The target is a PRC-barrel domain-containing protein from Archaeoglobi.

Target sequence (possibly a single domain): MYVPARSLARKSVVLTDGTVVGTLYNITVDFKTGTIVNLLVKPENEIPDFKKEEGLYIIPFECVRSLKDFIVVDRRRVR

Starting nanobody, numbered sequentially along the chain: DVQLVESGGGLVQPGGSLRLSCAASGFTASLYTMGWFRQAPGKEREFIGAIILDIGATYYAISERGRFTISRDNSKNTLYLQMNSLRPEDTAVYYCAAQDRLYATLADESEYSYWGQGTLVTVSS

Every effect comes from comparing modelled interfaces, so structures and outcomes alike are computed, not measured.

Round 1 mutates the binder with I52->A, A104->T and L106->N. I52 (CDR2) and L106 (CDR3) rest on target I36, A104 meets target F61, and the backbones of A104 and L106 hydrogen-bond to target I36 and G34, respectively. The variant's predicted affinity is far lower than that of the start, which remains the running best. No reliable pose emerges, plausibly because I36 loses its hydrophobic cover.

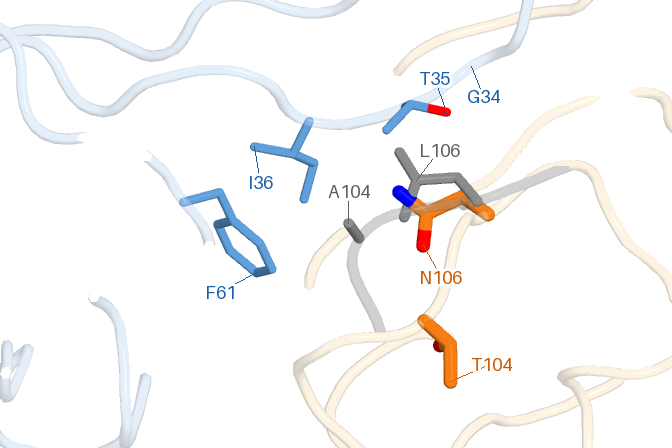
A104->T and L106->N overlaid on the earlier pose near target G34, I36 and F61, with old side chains gray, new ones orange and target residues blue. Each close-up shows one of several predicted models, with close polar atoms joined by dashes; some don't hold up in repeat predictions, and the text doesn't count them.

Round 2 makes L31->Y and Y32->T in CDR1 and D54->S in CDR2. All three original residues engage target K68: L31 by a backbone hydrogen bond, Y32 by packing and D54 by a salt bridge. With these mutations, the binder is predicted to grip the target far worse. Its placement is uncertain, but shorter side chains at 32 and 54 may leave K68 poorly held.

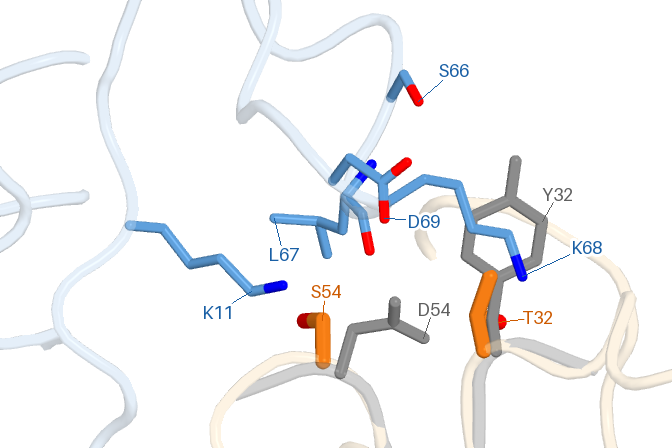
D54->S and Y32->T overlaid on the earlier pose near target L67 and K68.

Round 3 combines Y59->W, T105->V and A107->D. Y59 (CDR2) lies against target V29, F31 and G34 and hydrogen-bonds to the F31 backbone, while T105 bonds to target T35 and A107 grazes target T33 and G34. Swap these in and the modelled binder ends up much weaker. It has no dependable pose; losing both hydrogen-bonding hydroxyls may contribute.

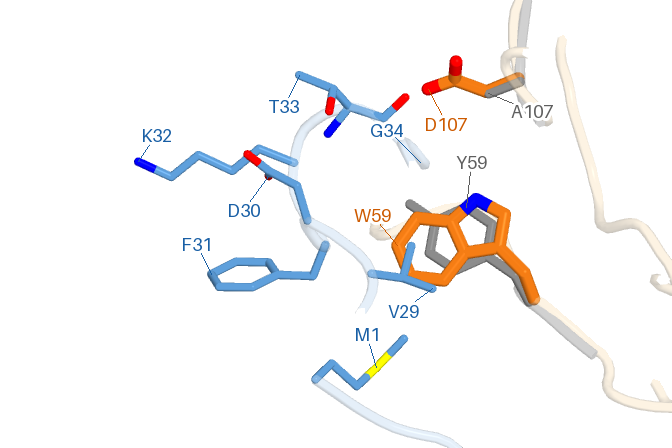
Y59->W and A107->D overlaid on the earlier pose near target V29, F31 and G34.

Round 4 tests L31->F, G56->Q and L102->F. L31 bonds to target K68, G56 skims target S7, and L102 (CDR3) nestles against target F61, V64, R65 and L67. Predicted affinity is lower than for the running best. Both phenylalanines keep the old contacts, but binder D54 loses its salt bridge and I55 leaves target L8, suggesting that added bulk displaces CDR2.

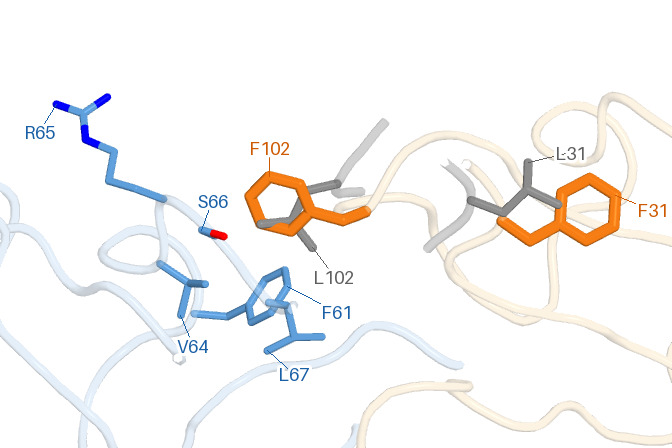
L102->F and L31->F, with target F61, V64, R65 and L67.

Round 5 introduces Y32->D, D54->E and Y103->S. Y32 and D54 both lean on target L67 and K68, whereas Y103 (CDR3) only brushes target I36 and F61. With these mutations, the computed grip is about the same, and none is kept. D32 pairs with target K68 and E54 with target K11, while T105 loses its hydrogen bond. The new charge pairs may merely offset lost contacts.

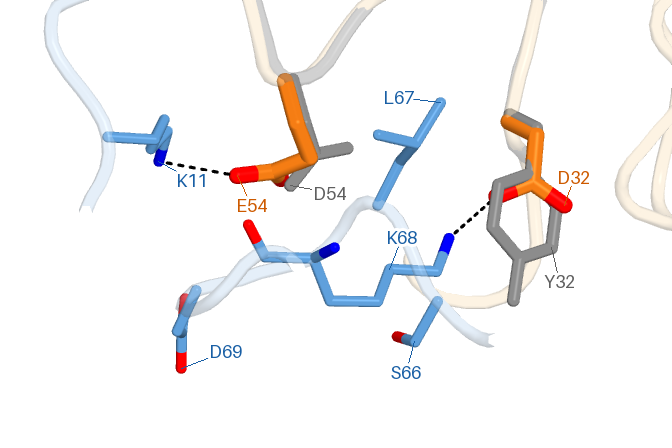
D54->E and Y32->D, with target K11, L67, K68 and D69.

Round 6 makes Y59->F, at the residue bonded to target F31, and L102->I, at the one seated on target F61 and V64. Swap them in and the binder is expected to bind much like the running best, which stands. Lacking the hydroxyl, F59 settles against target P4, I27 and V29, and I102 trades target V64 for S66. Alternative packing apparently compensates.

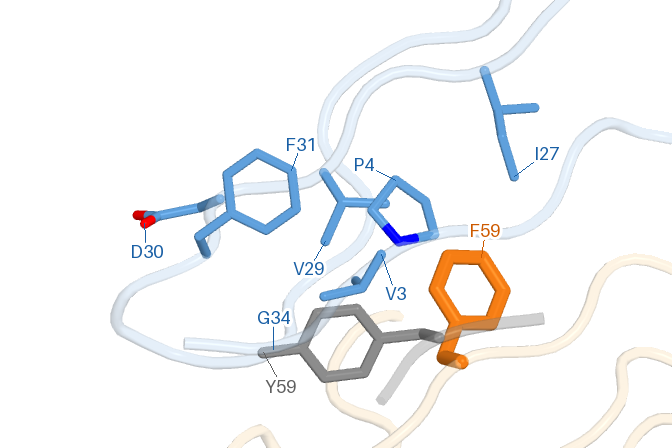
Y59->F, with target P4, I27, V29 and F31.

Round 7 applies I52->R and Y59->E to the residues covering target I36 and target V29, F31 and G34. This variant's predicted affinity is far lower than the running best's. No pose can be trusted, but burying charges against such nonpolar surface is likely to be costly.

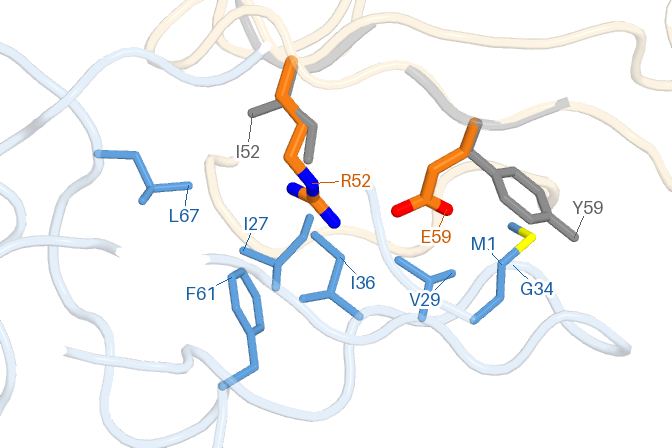
Y59->E and I52->R overlaid on the earlier pose near target V29, G34 and I36.

Round 8 pairs D54->E with Y103->S. D54 forms a salt bridge with target K68, and Y103 sits at the fringe of target I36 and F61. With this pair, the binder is predicted to grip better and becomes the running best. The longer E54 reaches target K11, although it approaches the like-charged D69, and S103 stays peripheral. Either mutation could be responsible. Round 5 differs only by Y32->D, so tyrosine appears preferable to aspartate there.

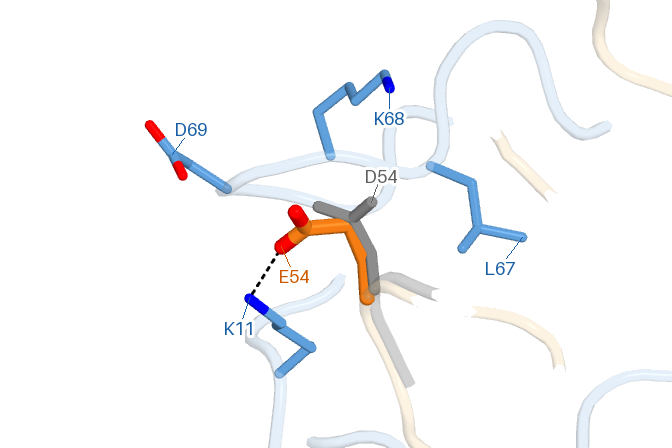
D54->E, with target K11, L67, K68 and D69.

Round 9 makes E54->D and T105->S. E54 bridges to target K11, and T105 by now only grazes target G34 and T35. Swap these in and the result is a stronger predicted binder, so both carry forward. D54 rests on target L67 and K68 without a salt bridge, and S105 remains marginal. The contacts do not explain the gain.

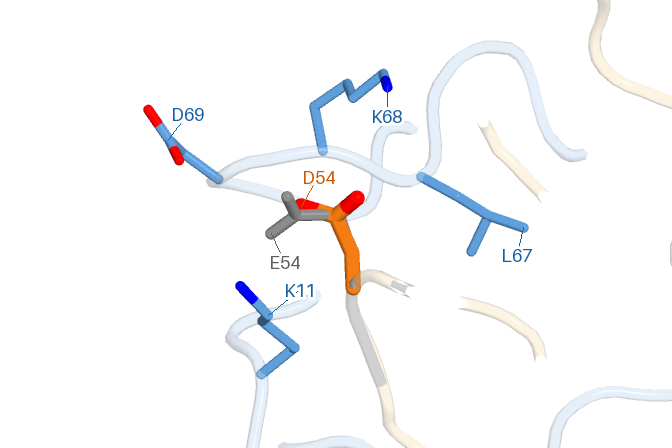
E54->D, with target K11, L67, K68 and D69.

Round 10 tests Y59->R and S105->Q. Y59 covers target V29, F31 and G34, while S105 lightly meets target G34 and T35. Computed affinity falls far below that of the running best, and no convincing pose is found. As in round 7, a charged residue may be a poor substitute for the aromatic ring.

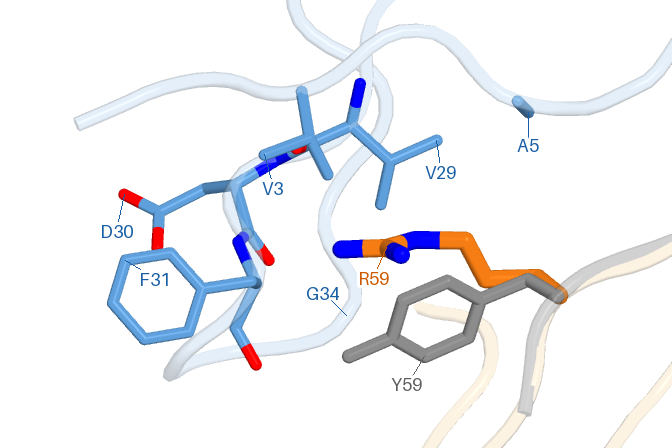
Y59->R overlaid on the earlier pose near target V29, F31 and G34.

Round 11 combines A29->S in CDR1 with D54->E and S105->K. The A29 backbone bonds to target K68, D54 lies on target L67 and K68, and S105 skims target G34 and T35. With all three, the modelled grip is better, giving a new running best. E54 regains the salt bridge to target K11, while S29 and K105 keep their predecessors' contacts. The bridge may help, but round 9 improves while losing it, so the credit is unresolved.

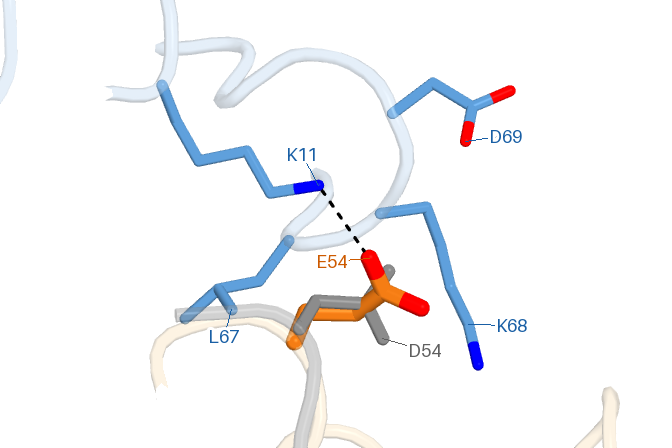
D54->E beside target K11, L67, K68 and D69.

Round 12 introduces A104->W and K105->T. A104 fits against target I36 and F61, and K105 borders target G34 and T35. Swap in this pair and the binder is predicted to be far weaker. W104 keeps the backbone bond to I36 but packs against target T35, F61 and E62, and T105 also meets T35. The large ring may prevent close seating, though losing the lysine could matter too.

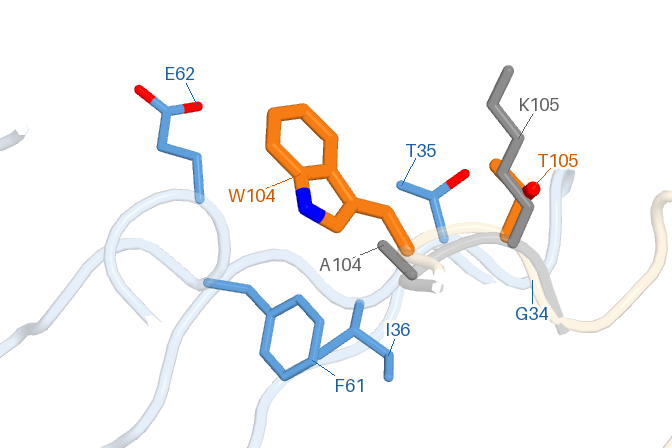
A104->W and K105->T, with target T35, I36, F61 and E62.

Round 13 makes S103->Y and K105->H. S103 has only glancing contact with target I36 and F61, as does K105 with target G34 and T35. The variant's expected affinity is far lower than the running best's. Both replacements stay peripheral, and A104 loses its packing against I36 while contacts form elsewhere. CDR3 may shift, but these changes hardly account for so large a drop.

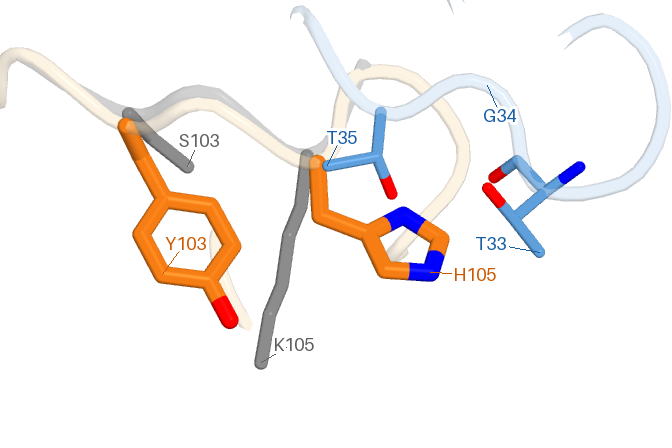
K105->H and S103->Y, with target T33, G34 and T35.

Round 14 tests S30->W in CDR1 with E54->V. S30 scarcely reaches target K68, and E54 pairs with target K11. With these mutations, the predicted grip is about the same, and the running best stays. W30 lies against K68 and V54 against target K11, L67 and K68, but binder S29, L31 and Y32 lose their hold on K68. New packing seems to balance the lost bonds.

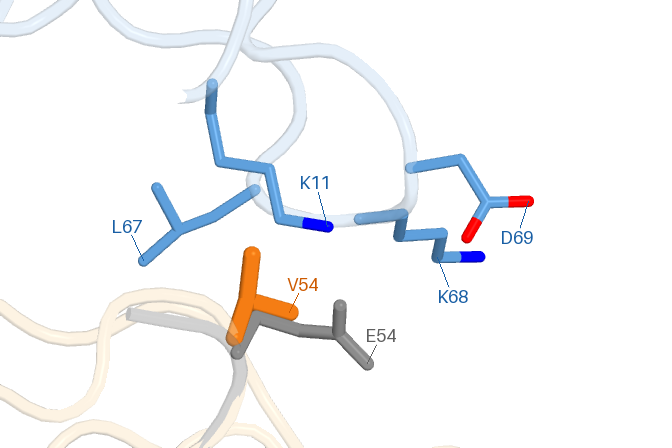
E54->V, with target K11, L67, K68 and D69.

Round 15 applies L31->W, E54->Q and L102->F. L31 bonds to target K68, E54 bridges to target K11, and L102 sits on target F61, V64, R65 and L67. Swap these in and the binder ends up weaker in the prediction. W31 makes no lasting contact, Q54 holds K11 through a neutral hydrogen bond, and F102 loses R65. Together with round 4, this hints that aromatics suit 31 or 102 less well than leucine.

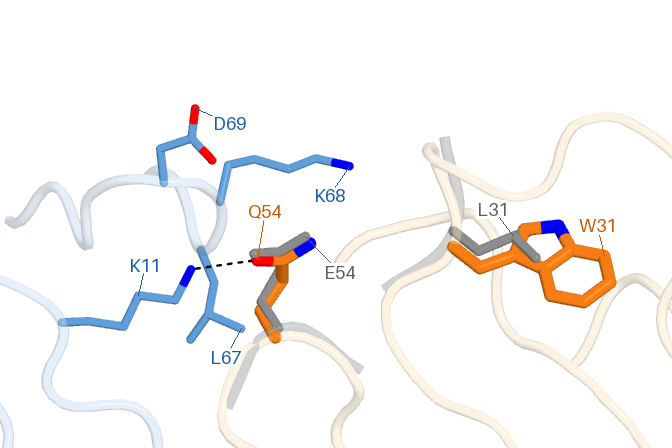
E54->Q and L31->W, with target K11, L67 and K68.

Round 16 pairs S103->Y, at the edge of target I36 and F61, with K105->L, at the edge of target G34 and T35. Predicted affinity is far lower than for the running best, and the pose is undetermined. The tyrosine shared with round 13 is one suspect, but both variants also give up K105.

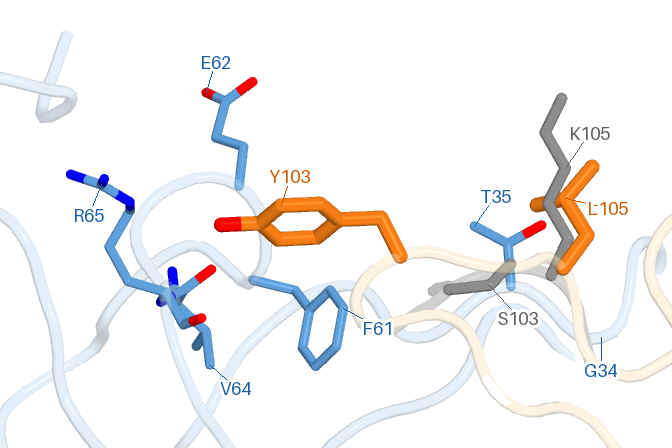
S103->Y and K105->L overlaid on the earlier pose near target G34, T35 and F61.

Round 17 makes A107->R and S110->G in CDR3. A107 brushes target T33 and G34, and S110 has no persistent partner on the target. With both, the binder is expected to grip about the same, and neither is retained. R107 lies more fully against T33 and G34, a spot probably exposed enough to accept a long side chain without rewarding it.

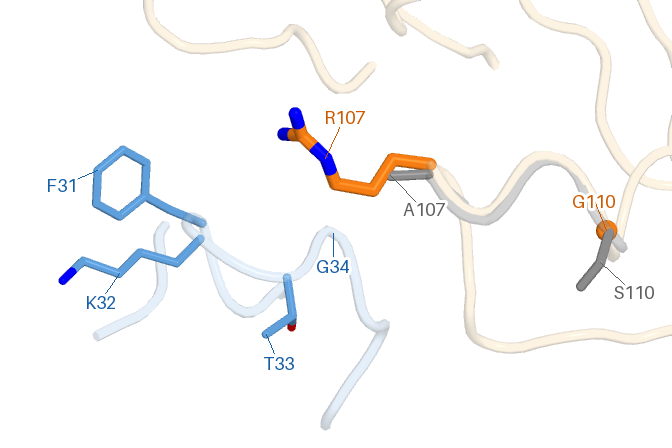
A107->R and S110->G, with target F31, K32, T33 and G34.

Round 18 combines S29->F, A57->S and K105->V. The S29 backbone bonds to target K68, A57 (CDR2) grazes target L8 and I27, and K105 flanks target G34 and T35. Swap in all three and the computed binding is far weaker. The mutated positions change their contacts little, but binder Y32, I55 and A104 lose packing against target L67, I27 and I36, respectively, while I55 gains target K11. This suggests a general loosening that no single mutation clearly explains.

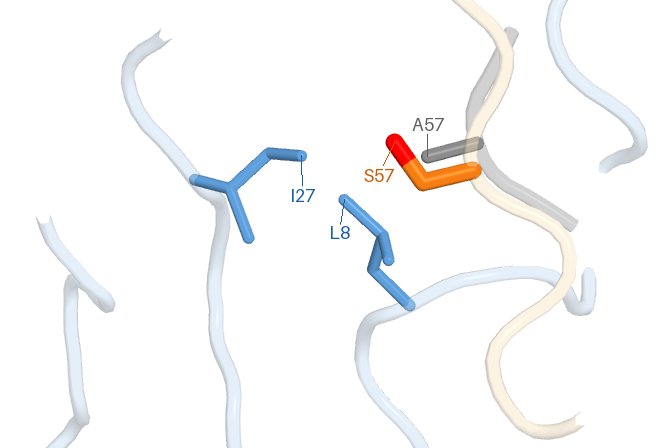
A57->S, with target L8 and I27.

Round 19 tests Y32->M and T58->L. Y32 rests on target L67 and K68, and T58 (CDR2) just reaches target A5. Predicted affinity is similar to that of the running best, which is kept. M32 only skims target I36 and F61, L58 finds no stable contact, and binder L31 and I55 lose target K68 and I27, respectively. Why these losses cost so little is unclear.

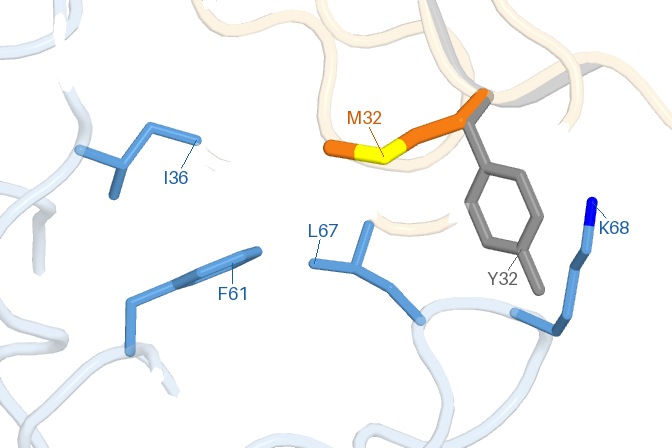
Y32->M, with target I36, F61, L67 and K68.

The best design overall is that of round 11, which differs from the start by A29->S, D54->E, Y103->S and T105->K. Its predicted binding is far better than the start's, and its interface is modelled with moderate confidence.

Final sequence: DVQLVESGGGLVQPGGSLRLSCAASGFTSSLYTMGWFRQAPGKEREFIGAIILEIGATYYAISERGRFTISRDNSKNTLYLQMNSLRPEDTAVYYCAAQDRLSAKLADESEYSYWGQGTLVTVSS

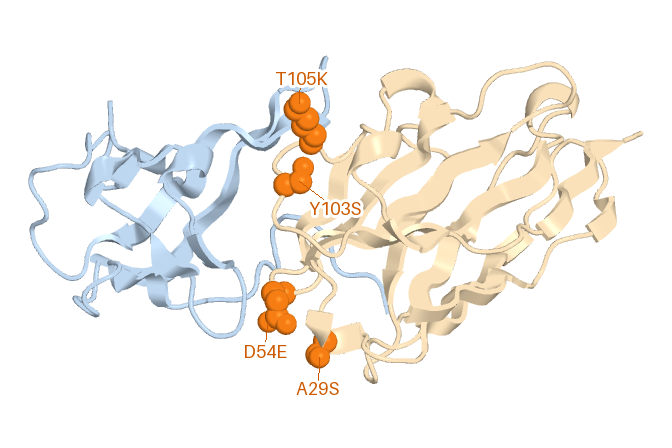
The final complex, with the target pale blue, the binder pale orange and side chains that differ from the start as orange spheres.

The predictions favor a binder that covers this target's hydrophobic surface with aliphatic side chains: I52 and L106 on target I36, I55 on target L8, L24 and I27, and L102 on target F61, V64 and L67. Binder position 59 suits tyrosine or possibly phenylalanine, with framework I62 joining the tyrosine on target F31. A small A104 lies close to target I36 and F61, and backbone hydrogen bonds tie binder I55, A104 and L106 to target A9, I36 and G34.

Around this core, the favored design holds target K68 through the CDR1 backbone and Y32, and target K11 through E54, although aspartate and valine also serve at 54 in some combinations. It has serine at 103 and lysine at 105, and every variant replacing that lysine fares far worse, always alongside other mutations. The predictions disfavor charges at 52 or 59, stripping the cover from target I36, larger residues at 104, and aromatics at 31, 102 or 103. Because the mutations come in groups, these preferences are inferences from combinations.